The target was a bacterial DUF1579 domain-containing protein: MPHGRILVAFLAVLTLTASESASASGDTSTAPSTSPAGVEDGQRDFDWEIGAWHTEVRVLADPLSETEDEWLRFEGTSVVRPLLDRRANVVELEVAGPNGRIEGLNMRLYEPHARRWSLTFVNIRNGLLTPSVYGGFHDGVGEFYGDDQLGGRPIKVRFLIYRQGPDRAKFEQAFSQDGGVTWETNWIAVDRRIDPHG

The starting nanobody, numbered sequentially like the target, was: QVQLVESGGGLVRTGGSLRLSCAASGSDLILVYFKWYRQAPGLQREWIATIRPRKGVKYASSVEGRFTGSRENEETVYLYLNNLEPEDTAVYYCEVLEFPLRQKYWGQGTQVTVSS

Structure prediction before any mutation:
């Protein structure tokens, strides 16, 4: 093996190769061209998550590895705050375990023209944005996809959000190295609401 | 940035022993796993051992019983190579997995040559 280092993504590693950006021009407002009354536009899709949560996280130490898989465990809090009239929200994640700490933000932005959300994770220790995943909720399940690289190899990223009642939720991230045919889960978080009357 | 330096390689006769070391340096890093690999000329790299922070060392079957891994401290690990045979001739590499970014770092390797 020659000199060097292999960068291994945490959720996702910086790669910006897609030039299929959403057009930023021409969509400064949706008034009065709004959806008919009673049509869900998705802007309130995360309202249920607002608040404080106890978070348990399991992380696959070496995703897509052929040699050994071990899960690392972390515990702490997630605090979800609405921003900008619920067109955005942020999760502040602070968890720790025997193998260290994970401190990060998950920024969620609603795109009203496309009627979808972007989710972007930031690990505060390196200050770098990960590539976003995009999607929305269907039948109470959030499903988000994006592209990234792991050690220079292209991968697909899938992030799933399961609401399991008013005070519980589950989050899963998976990678695919075969274009989305098979998936390996590498992040599982379980949240339980902290302030359920005490 | 993590920098890794492997050392301790050399020329030994069959039946001899060596102690390889891997020293990592870098600020504010939690080093989760150290792994040892080796690569003989013309062959693919072979995993040898994984040294975990709170669990025992795992070994490839090809070296179990002859090689012993240990952790000196949070940044330094050893691999004791005992009862060496000519088939053990290779460049030995250390890999470390950093947390929380799960970045992997490698050194330049240290040559082990076992003569008959």
């Amino acid at each position: 093996m020659p000199h060097g280092r292999i960068l291994v993504a945490f959720l996702a590693v910086l790669t910006l190769t897609a030039s299929e950006s959403a057009s930023a021009s021409g969509d400064t407002s949706t008034a009065p061209s709004t959806s008919p009354a009673g049509v869900e536009d998705g802007q309130r899709d995360f309202d249920w998550e607002i608040g404080a949560w106890h978070t348990e996280v399991r992380v696959l130490a070496d995703p897509l590895s052929e040699t050994e898989d071990e899960w690392l465990r972390f515990e702490g809090t997630s605090v979800v705050r609405p921003l900008l009239d619920r067109r955005a929200n942020v999760v502040e994640l602070e968890v720790a375990g025997p193998n260290g700490r994970i401190e990060g933000l998950n920024m969620r932005l609603y795109e009203p023209h496309a009627r979808r959300w972007s989710l972007t994770f930031v690990n505060i220790r390196n200050g770098l944005l990960t590539p976003s995943v995009y999607g929305g909720f269907h039948d109470g399940v959030g499903e988000f996809y994006g592209d990234d690289q792991l050690g220079g190899r292209p991968i697909k990223v899938r992030f799933l959000i399961y609401r399991q009642g008013p005070d519980r939720a589950k989050f899963e991230q998976a990678f695919s190295q075969d274009g989305g045919v098979t998936w390996e889960t590498n992040w599982i978080a379980v949240d339980r609401r902290i302030d359920p009357h005490g | 940035q993590v920098q890794l330096v492997e050392s301790g390689g050399g020329l030994v006769r069959t039946g001899g022993s060596l102690r390889l070391s891997c020293a990592a340096s870098g600020s504010d890093l939690i080093l989760v796993y150290f792994k040892w690999y080796r690569q003989a000329p013309g062959l693919q790299r072979e995993w040898i051992a994984t040294i975990r922070p709170r669990k025992g060392v795992k070994y490839a079957s090809s070296v179990e019983g002859r090689f012993t891994g240990s952790r000196e401290n949070e940044e330094t690990v050893y691999l004791y190579l005992n009862n060496l045979e000519p088939e053990d001739t290779a460049v030995y590499y250390c890999e470390v997995l950093e947390f929380p970014l799960r970045q992997k770092y490698w050194g330049q390797g240290t040559q082990v040559t076992v003569s008959s």

All structures and binding effects described here were computed, and none was measured.

The first candidate carried R54W in CDR2 and L97M/K104M in CDR3. The starting design had no reliable pose, so the old residues had no assignable contacts. The candidate ranked worse and was likewise not placed reliably, leaving the decline unexplained and the starting design as the incumbent.

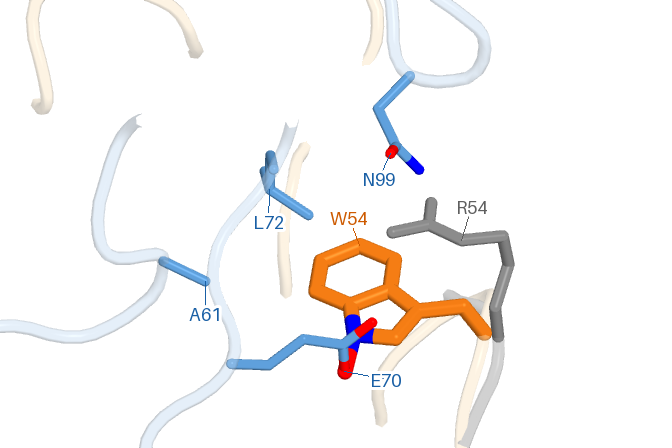
R54W near target A61, E70, L72 and N99, with the old binder laid onto the new pose (old side chain gray, new orange, target blue). Each close-up shows one of several predicted models, with close polar atoms joined by dashes; only those that persist from model to model count as bonds in the text.

R54Y/F99D/L101S put an aromatic ring in CDR2 and made two hydrophobic CDR3 residues polar, again at sites without known contacts. Predicted binding was weaker. No dependable pose emerged to show why, and the edits were dropped.

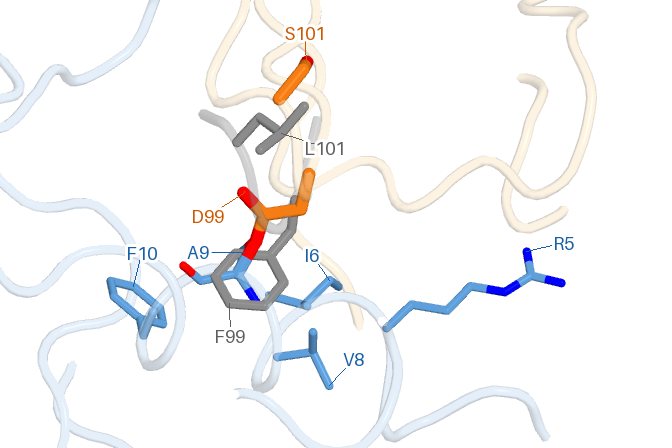
F99D/L101S near target R5, I6, V8, A9 and F10, with the old binder laid onto the new pose.

R54Q/R102L removed two positive charges, neither with a known partner, from CDR2 and CDR3. The ranking was essentially unchanged. The pose remained uncertain, and the incumbent stayed.

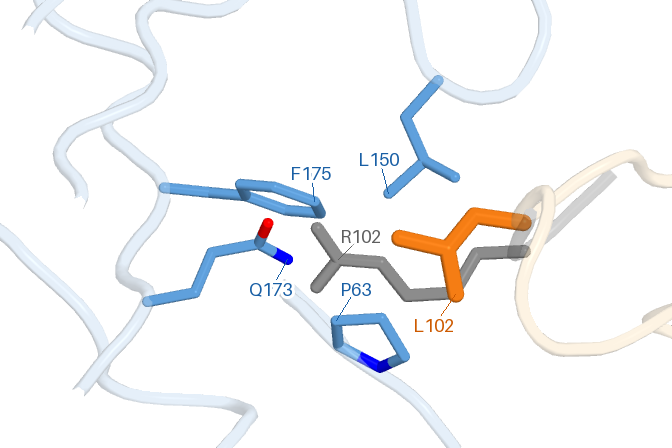
R102L near target P63, L150, Q173 and F175, with the old binder laid onto the new pose.

Y33F/P53Y removed a hydroxyl from CDR1 and replaced a CDR2 proline, both still without assignable contacts. This candidate ranked better and became the incumbent. In its credible pose, F33 packed against target A61, D62, E68 and E70, while Y53 grazed target P98 and N99. Aromatic packing may have helped seat the binder, but neither edit was tested alone.

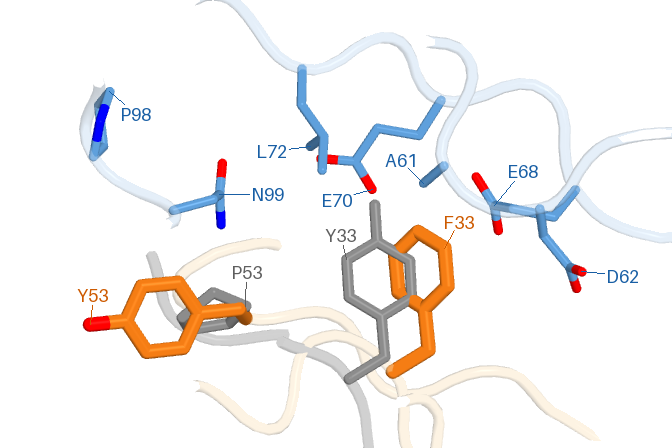
Y33F/P53Y with target A61, D62, E68, E70, L72, P98 and N99.

I30S/F33L/R52K altered that CDR1 phenylalanine, along with I30, which lay against target N99, and CDR2 residue R52, which brushed target E68 and E70. Predicted affinity was higher, and all three edits were kept. In a shifted pose, S30 lightly touched target N99 and G100, L33 packed on target D62, and K52 formed a salt bridge with target D69. Binder D28 also reached target R125, and binder L31 reached target F74 and N99. The gain may have come from this rearrangement as a whole.

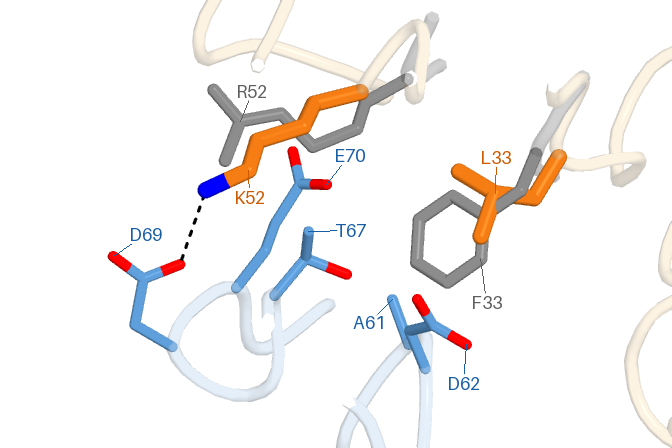
F33L/R52K near target A61, D62, T67, D69 and E70, with the old binder laid onto the new pose.

L101D made an acid of a CDR3 leucine that rested on target N123. Predicted binding held about level, and the incumbent was retained. D101 kept that contact and hydrogen-bonded to target N123 and N126, perhaps just offsetting the cost of stripping water from a charge.

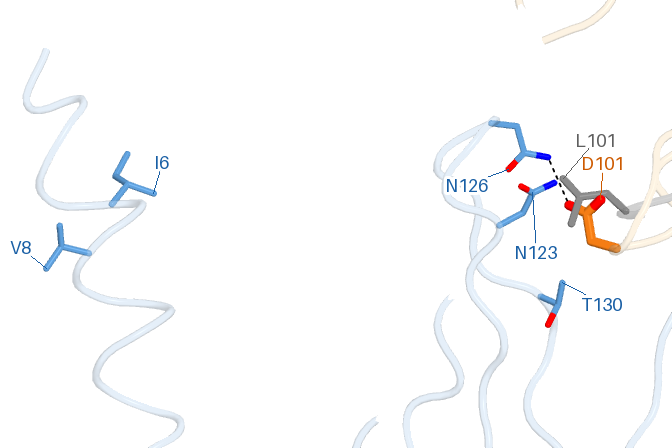
L101D with target I6, V8, N123, N126 and T130.

D28N/F99Q/R102A changed three engaged residues. In CDR1, D28 formed a salt bridge with target R125. In CDR3, F99 packed on target V59, F74 and I102, while R102 lay against target I6, P63 and L150 and hydrogen-bonded to the target L60 backbone. The candidate ranked far worse and was discarded. It had no reliable pose, plausibly because a charge pair and hydrophobic packing were removed together.

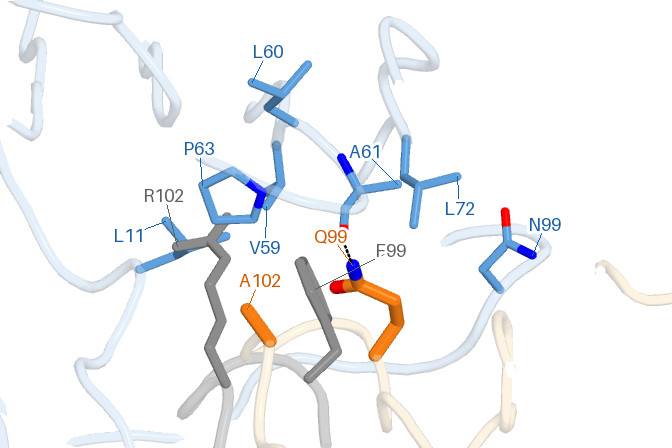
R102A/F99Q with target L11, V59, L60, A61, P63, L72 and N99.

R102V changed only that arginine, with its contacts to target I6, L60, P63 and L150. The resulting design was predicted to bind more weakly and was not kept. V102 touched only target V8, and the shifted pose lost the salt bridge between binder D28 and target R125. Valine probably lacked both the reach and the hydrogen-bonding group to replace arginine.

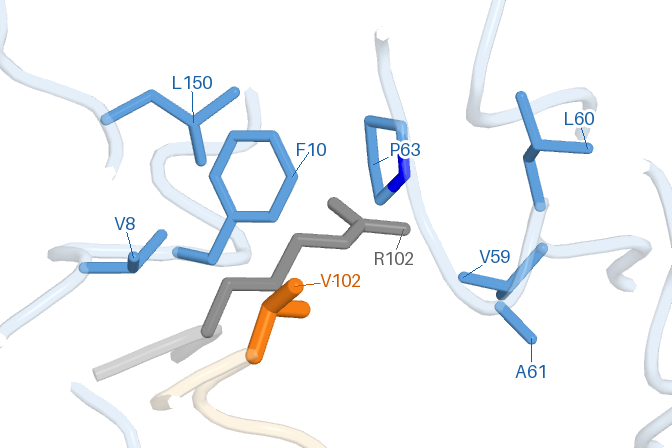
R102V with target V8, F10, V59, L60, A61, P63 and L150.

F99Y/R102K made conservative changes to the CDR3 residues facing target V59, F74 and I102 and target I6, L60, P63 and L150, respectively. Predicted affinity was much lower, so the incumbent stood. No pose could be trusted. The added hydroxyl may have suited the hydrophobic patch poorly, or positive charge alone may have been insufficient at position 102.

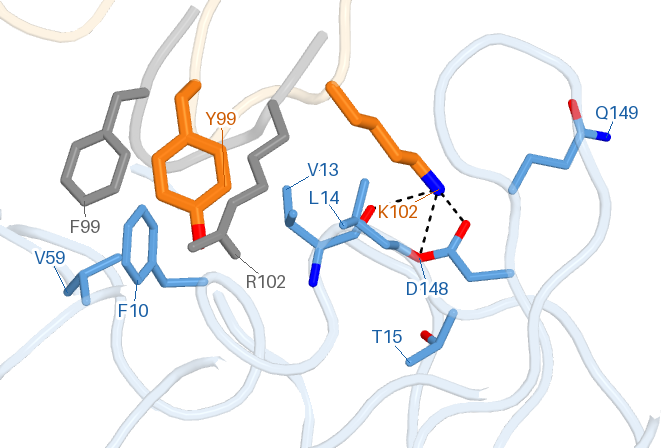
R102K/F99Y with target F10, V13, L14, T15, V59, D148 and Q149.

K52Y/Q103I replaced the CDR2 lysine paired with target D69 and a CDR3 glutamine that skimmed target H3 and I6. The pair ranked far worse and was rejected. The pose became uncertain. Losing the positive charge beside an acidic target loop was a plausible cause, though it was not isolated.

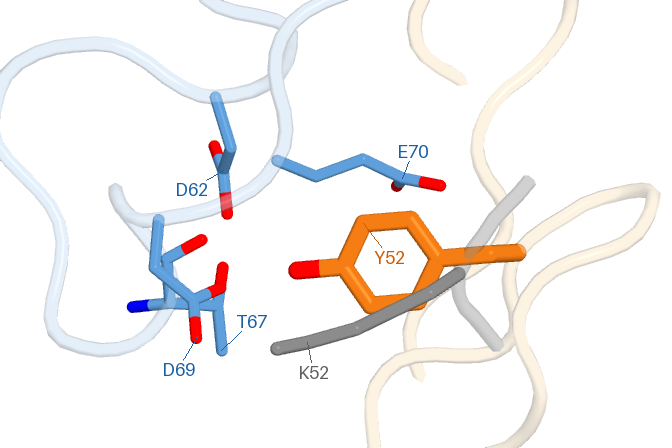
K52Y near target D62, T67, D69 and E70, with the variant laid onto the earlier design's pose.

L31R/K104V added a charge to CDR1, where L31 packed on target F74, N99, G100 and R101, and removed one from CDR3, where K104 sat near the like-charged target R153. Predicted binding was much weaker, and neither edit was retained. There was no reliable pose. Placing arginine in a partly hydrophobic site beside target R101 may have outweighed any relief of repulsion.

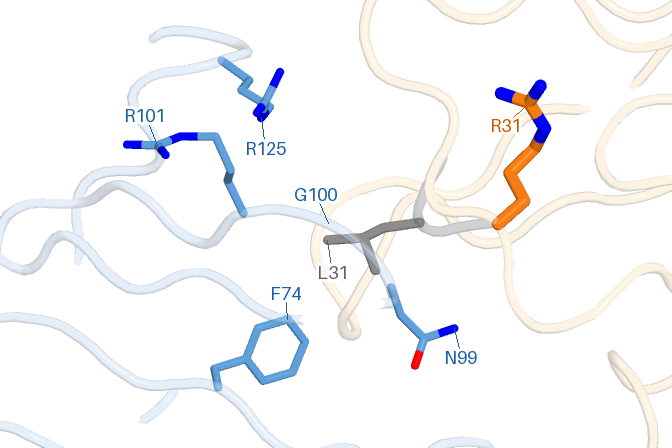
L31R with target F74, N99, G100, R101 and R125.

D28Q/Y53F neutralized the partner of target R125 and removed the hydroxyl from CDR2 residue Y53, which packed on target A61, E70, L72 and N99 and hydrogen-bonded to E70 through its backbone. This candidate ranked far worse and was set aside. As with the earlier candidate that neutralized D28, the pose was no longer dependable. That pointed to the salt bridge, although the hydroxyl may also have mattered.

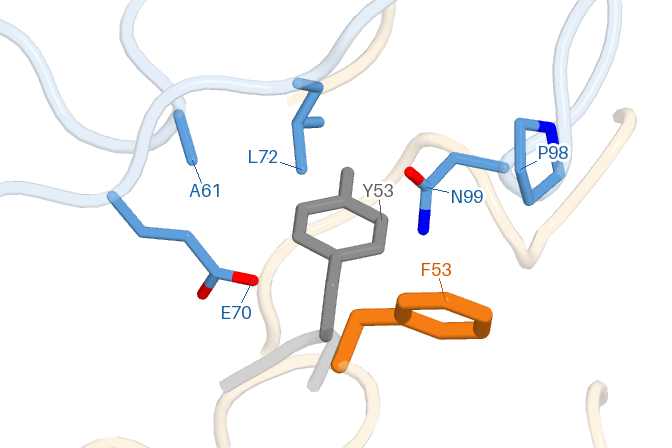
Y53F with target A61, E70, L72, P98 and N99.

L31M/F99V exchanged two hydrophobic residues: L31, against target F74 and N99 through R101, and F99, against target V59, F74 and I102. The candidate was predicted to bind more tightly and became the incumbent. M31 retained target F74, N99 and G100, while V99 packed on target A61 and made a backbone hydrogen bond to target R125. A ring at position 99 was thus dispensable here, and the new nonpolar pair may simply have fitted better.

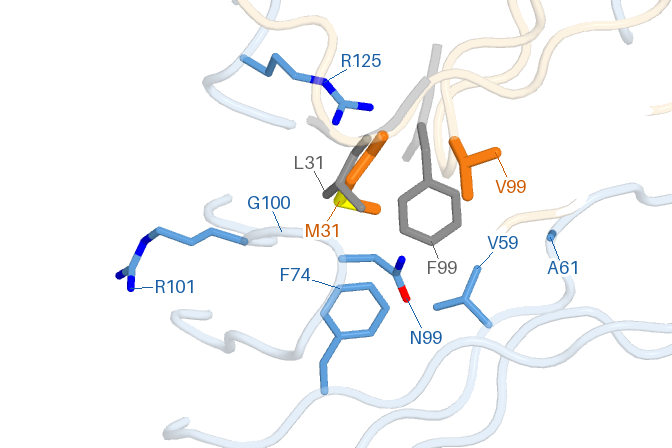
L31M/F99V with target V59, A61, F74, N99, G100, R101 and R125.

R54T shortened a CDR2 residue that hydrogen-bonded to target E70 through its backbone. Predicted affinity was higher, and the edit was carried forward. T54 kept that bond and added a side-chain bond to E70, while binder M31 gained contact with target R101. A hydroxyl close to the backbone apparently reached a partner that the long arginine side chain had missed.

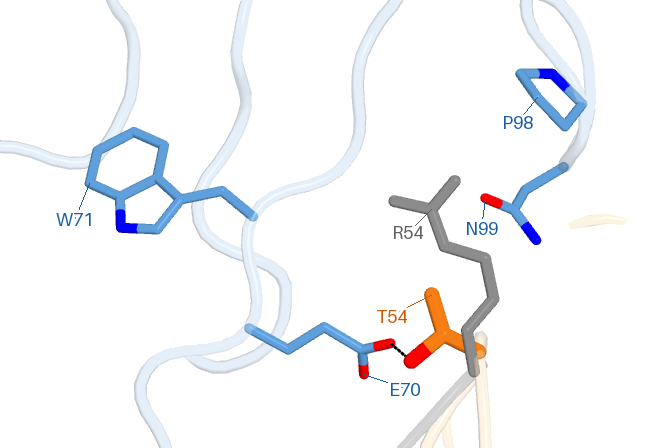
R54T with target E70, W71, P98 and N99.

S30G/P100K changed a CDR1 serine that grazed target N99 and R125 and a CDR3 proline packed on target I102 and W187. The candidate ranked far worse, leaving the incumbent in place. Neither new residue held a consistent contact, and the pose moved. Lysine probably suited the hydrophobic site poorly, and both edits may have loosened their loops.

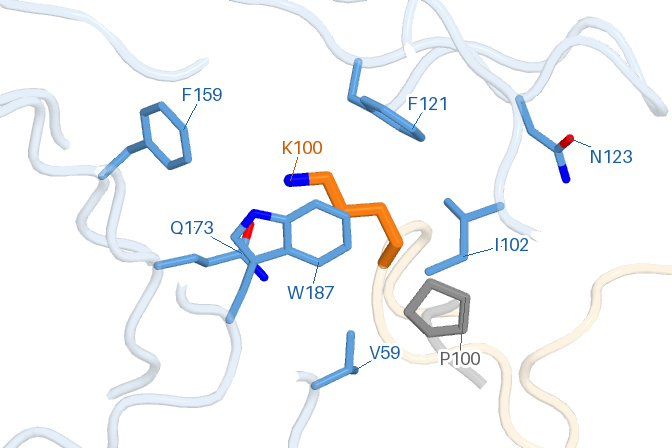
P100K with target V59, I102, F121, N123, F159, Q173 and W187.

M31D put an acid where methionine touched target F74, N99, G100, R101 and R125. Predicted binding was much weaker, and the edit was dropped. D31 formed a salt bridge with target R125 but lost the packing, and in the shifted pose binder P100 left target W187. Together with the L31R candidate, this suggested that the site favored a hydrophobic side chain over either charge.

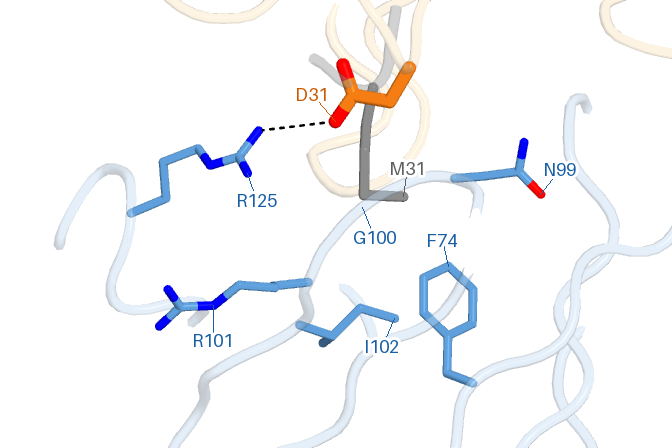
M31D with target F74, N99, G100, R101, I102 and R125.

L101N/R102N changed adjacent CDR3 residues. L101 rested on target N123 and N126. R102 by then packed on target D148, L150 and F175, with a salt bridge to D148 and hydrogen bonds to target Q173 and the G151 backbone. The candidate ranked about the same and was not adopted. In a shifted pose, N101 hydrogen-bonded to target N123 and N102 packed on target I6 and P63. These contacts may have compensated, suggesting that the arginine's salt bridge was not essential.

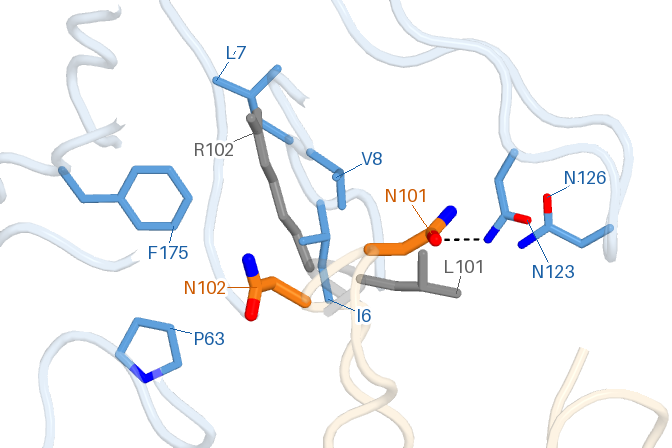
R102N/L101N with target I6, L7, V8, P63, N123, N126 and F175.

K58Q/R102Y replaced a CDR2 lysine that only brushed target T67 and the arginine engaging target D148, L150, G151, Q173 and F175. Predicted binding was stronger, and the candidate became the incumbent. Q58 packed on target T67 and E68 and hydrogen-bonded to the backbone of target E66 and E68. Y102 packed on target L7, P63, F175 and N186 and hydrogen-bonded to the backbone of target L60 and N186. Both side chains combined packing with bonds to the target backbone, so either could have contributed.

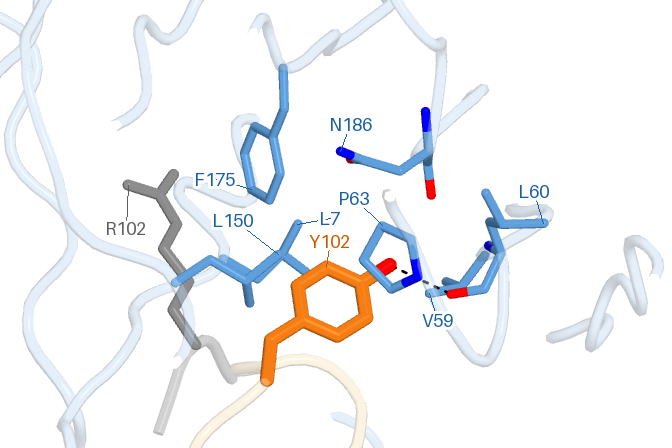
R102Y with target L7, V59, L60, P63, L150, F175 and N186.

This design was the best overall, ranking far better than the start with a confidently modelled interface. It carried I30S/L31M/Y33L/R52K/P53Y/R54T/K58Q/F99V/R102Y: QVQLVESGGGLVRTGGSLRLSCAASGSDLSMVLFKWYRQAPGLQREWIATIKYTKGVQYASSVEGRFTGSRENEETVYLYLNNLEPEDTAVYYCEVLEVPLYQKYWGQGTQVTVSS

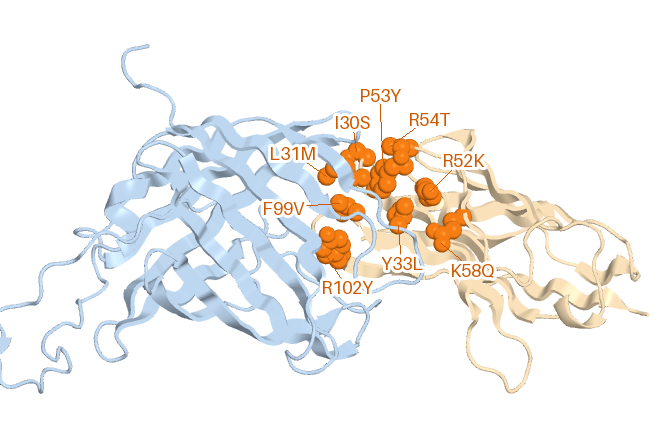
The final complex, with the target pale blue, the binder pale orange and side chains that differ from the start as orange spheres.

The predictions favored a binder that combined polar contacts along the acidic target stretch from D62 to E70 with hydrophobic packing nearby. In the final model, binder K35 and K52 paired with target D62 and E68, while T50, T54 and Q58 supplied hydrogen bonds and W47 packed on target E66. An acid at binder position 28 faced target R125. Nonpolar residues were favored at binder positions 31, 33, 99 and 100, against target F74, D62, A61 and I102, respectively. Tyrosine suited position 53, beside target L72, and position 102, where it offered both a ring and a hydrogen-bonding tip. Position 101 tolerated aspartate or asparagine without gain.

The predictions disfavored a charge at position 31 and valine at 102. They also argued against neutralizing D28 or K52, removing the Y53 hydroxyl, placing polar groups at 99 or replacing P100 with lysine, although those changes were tested only alongside other edits.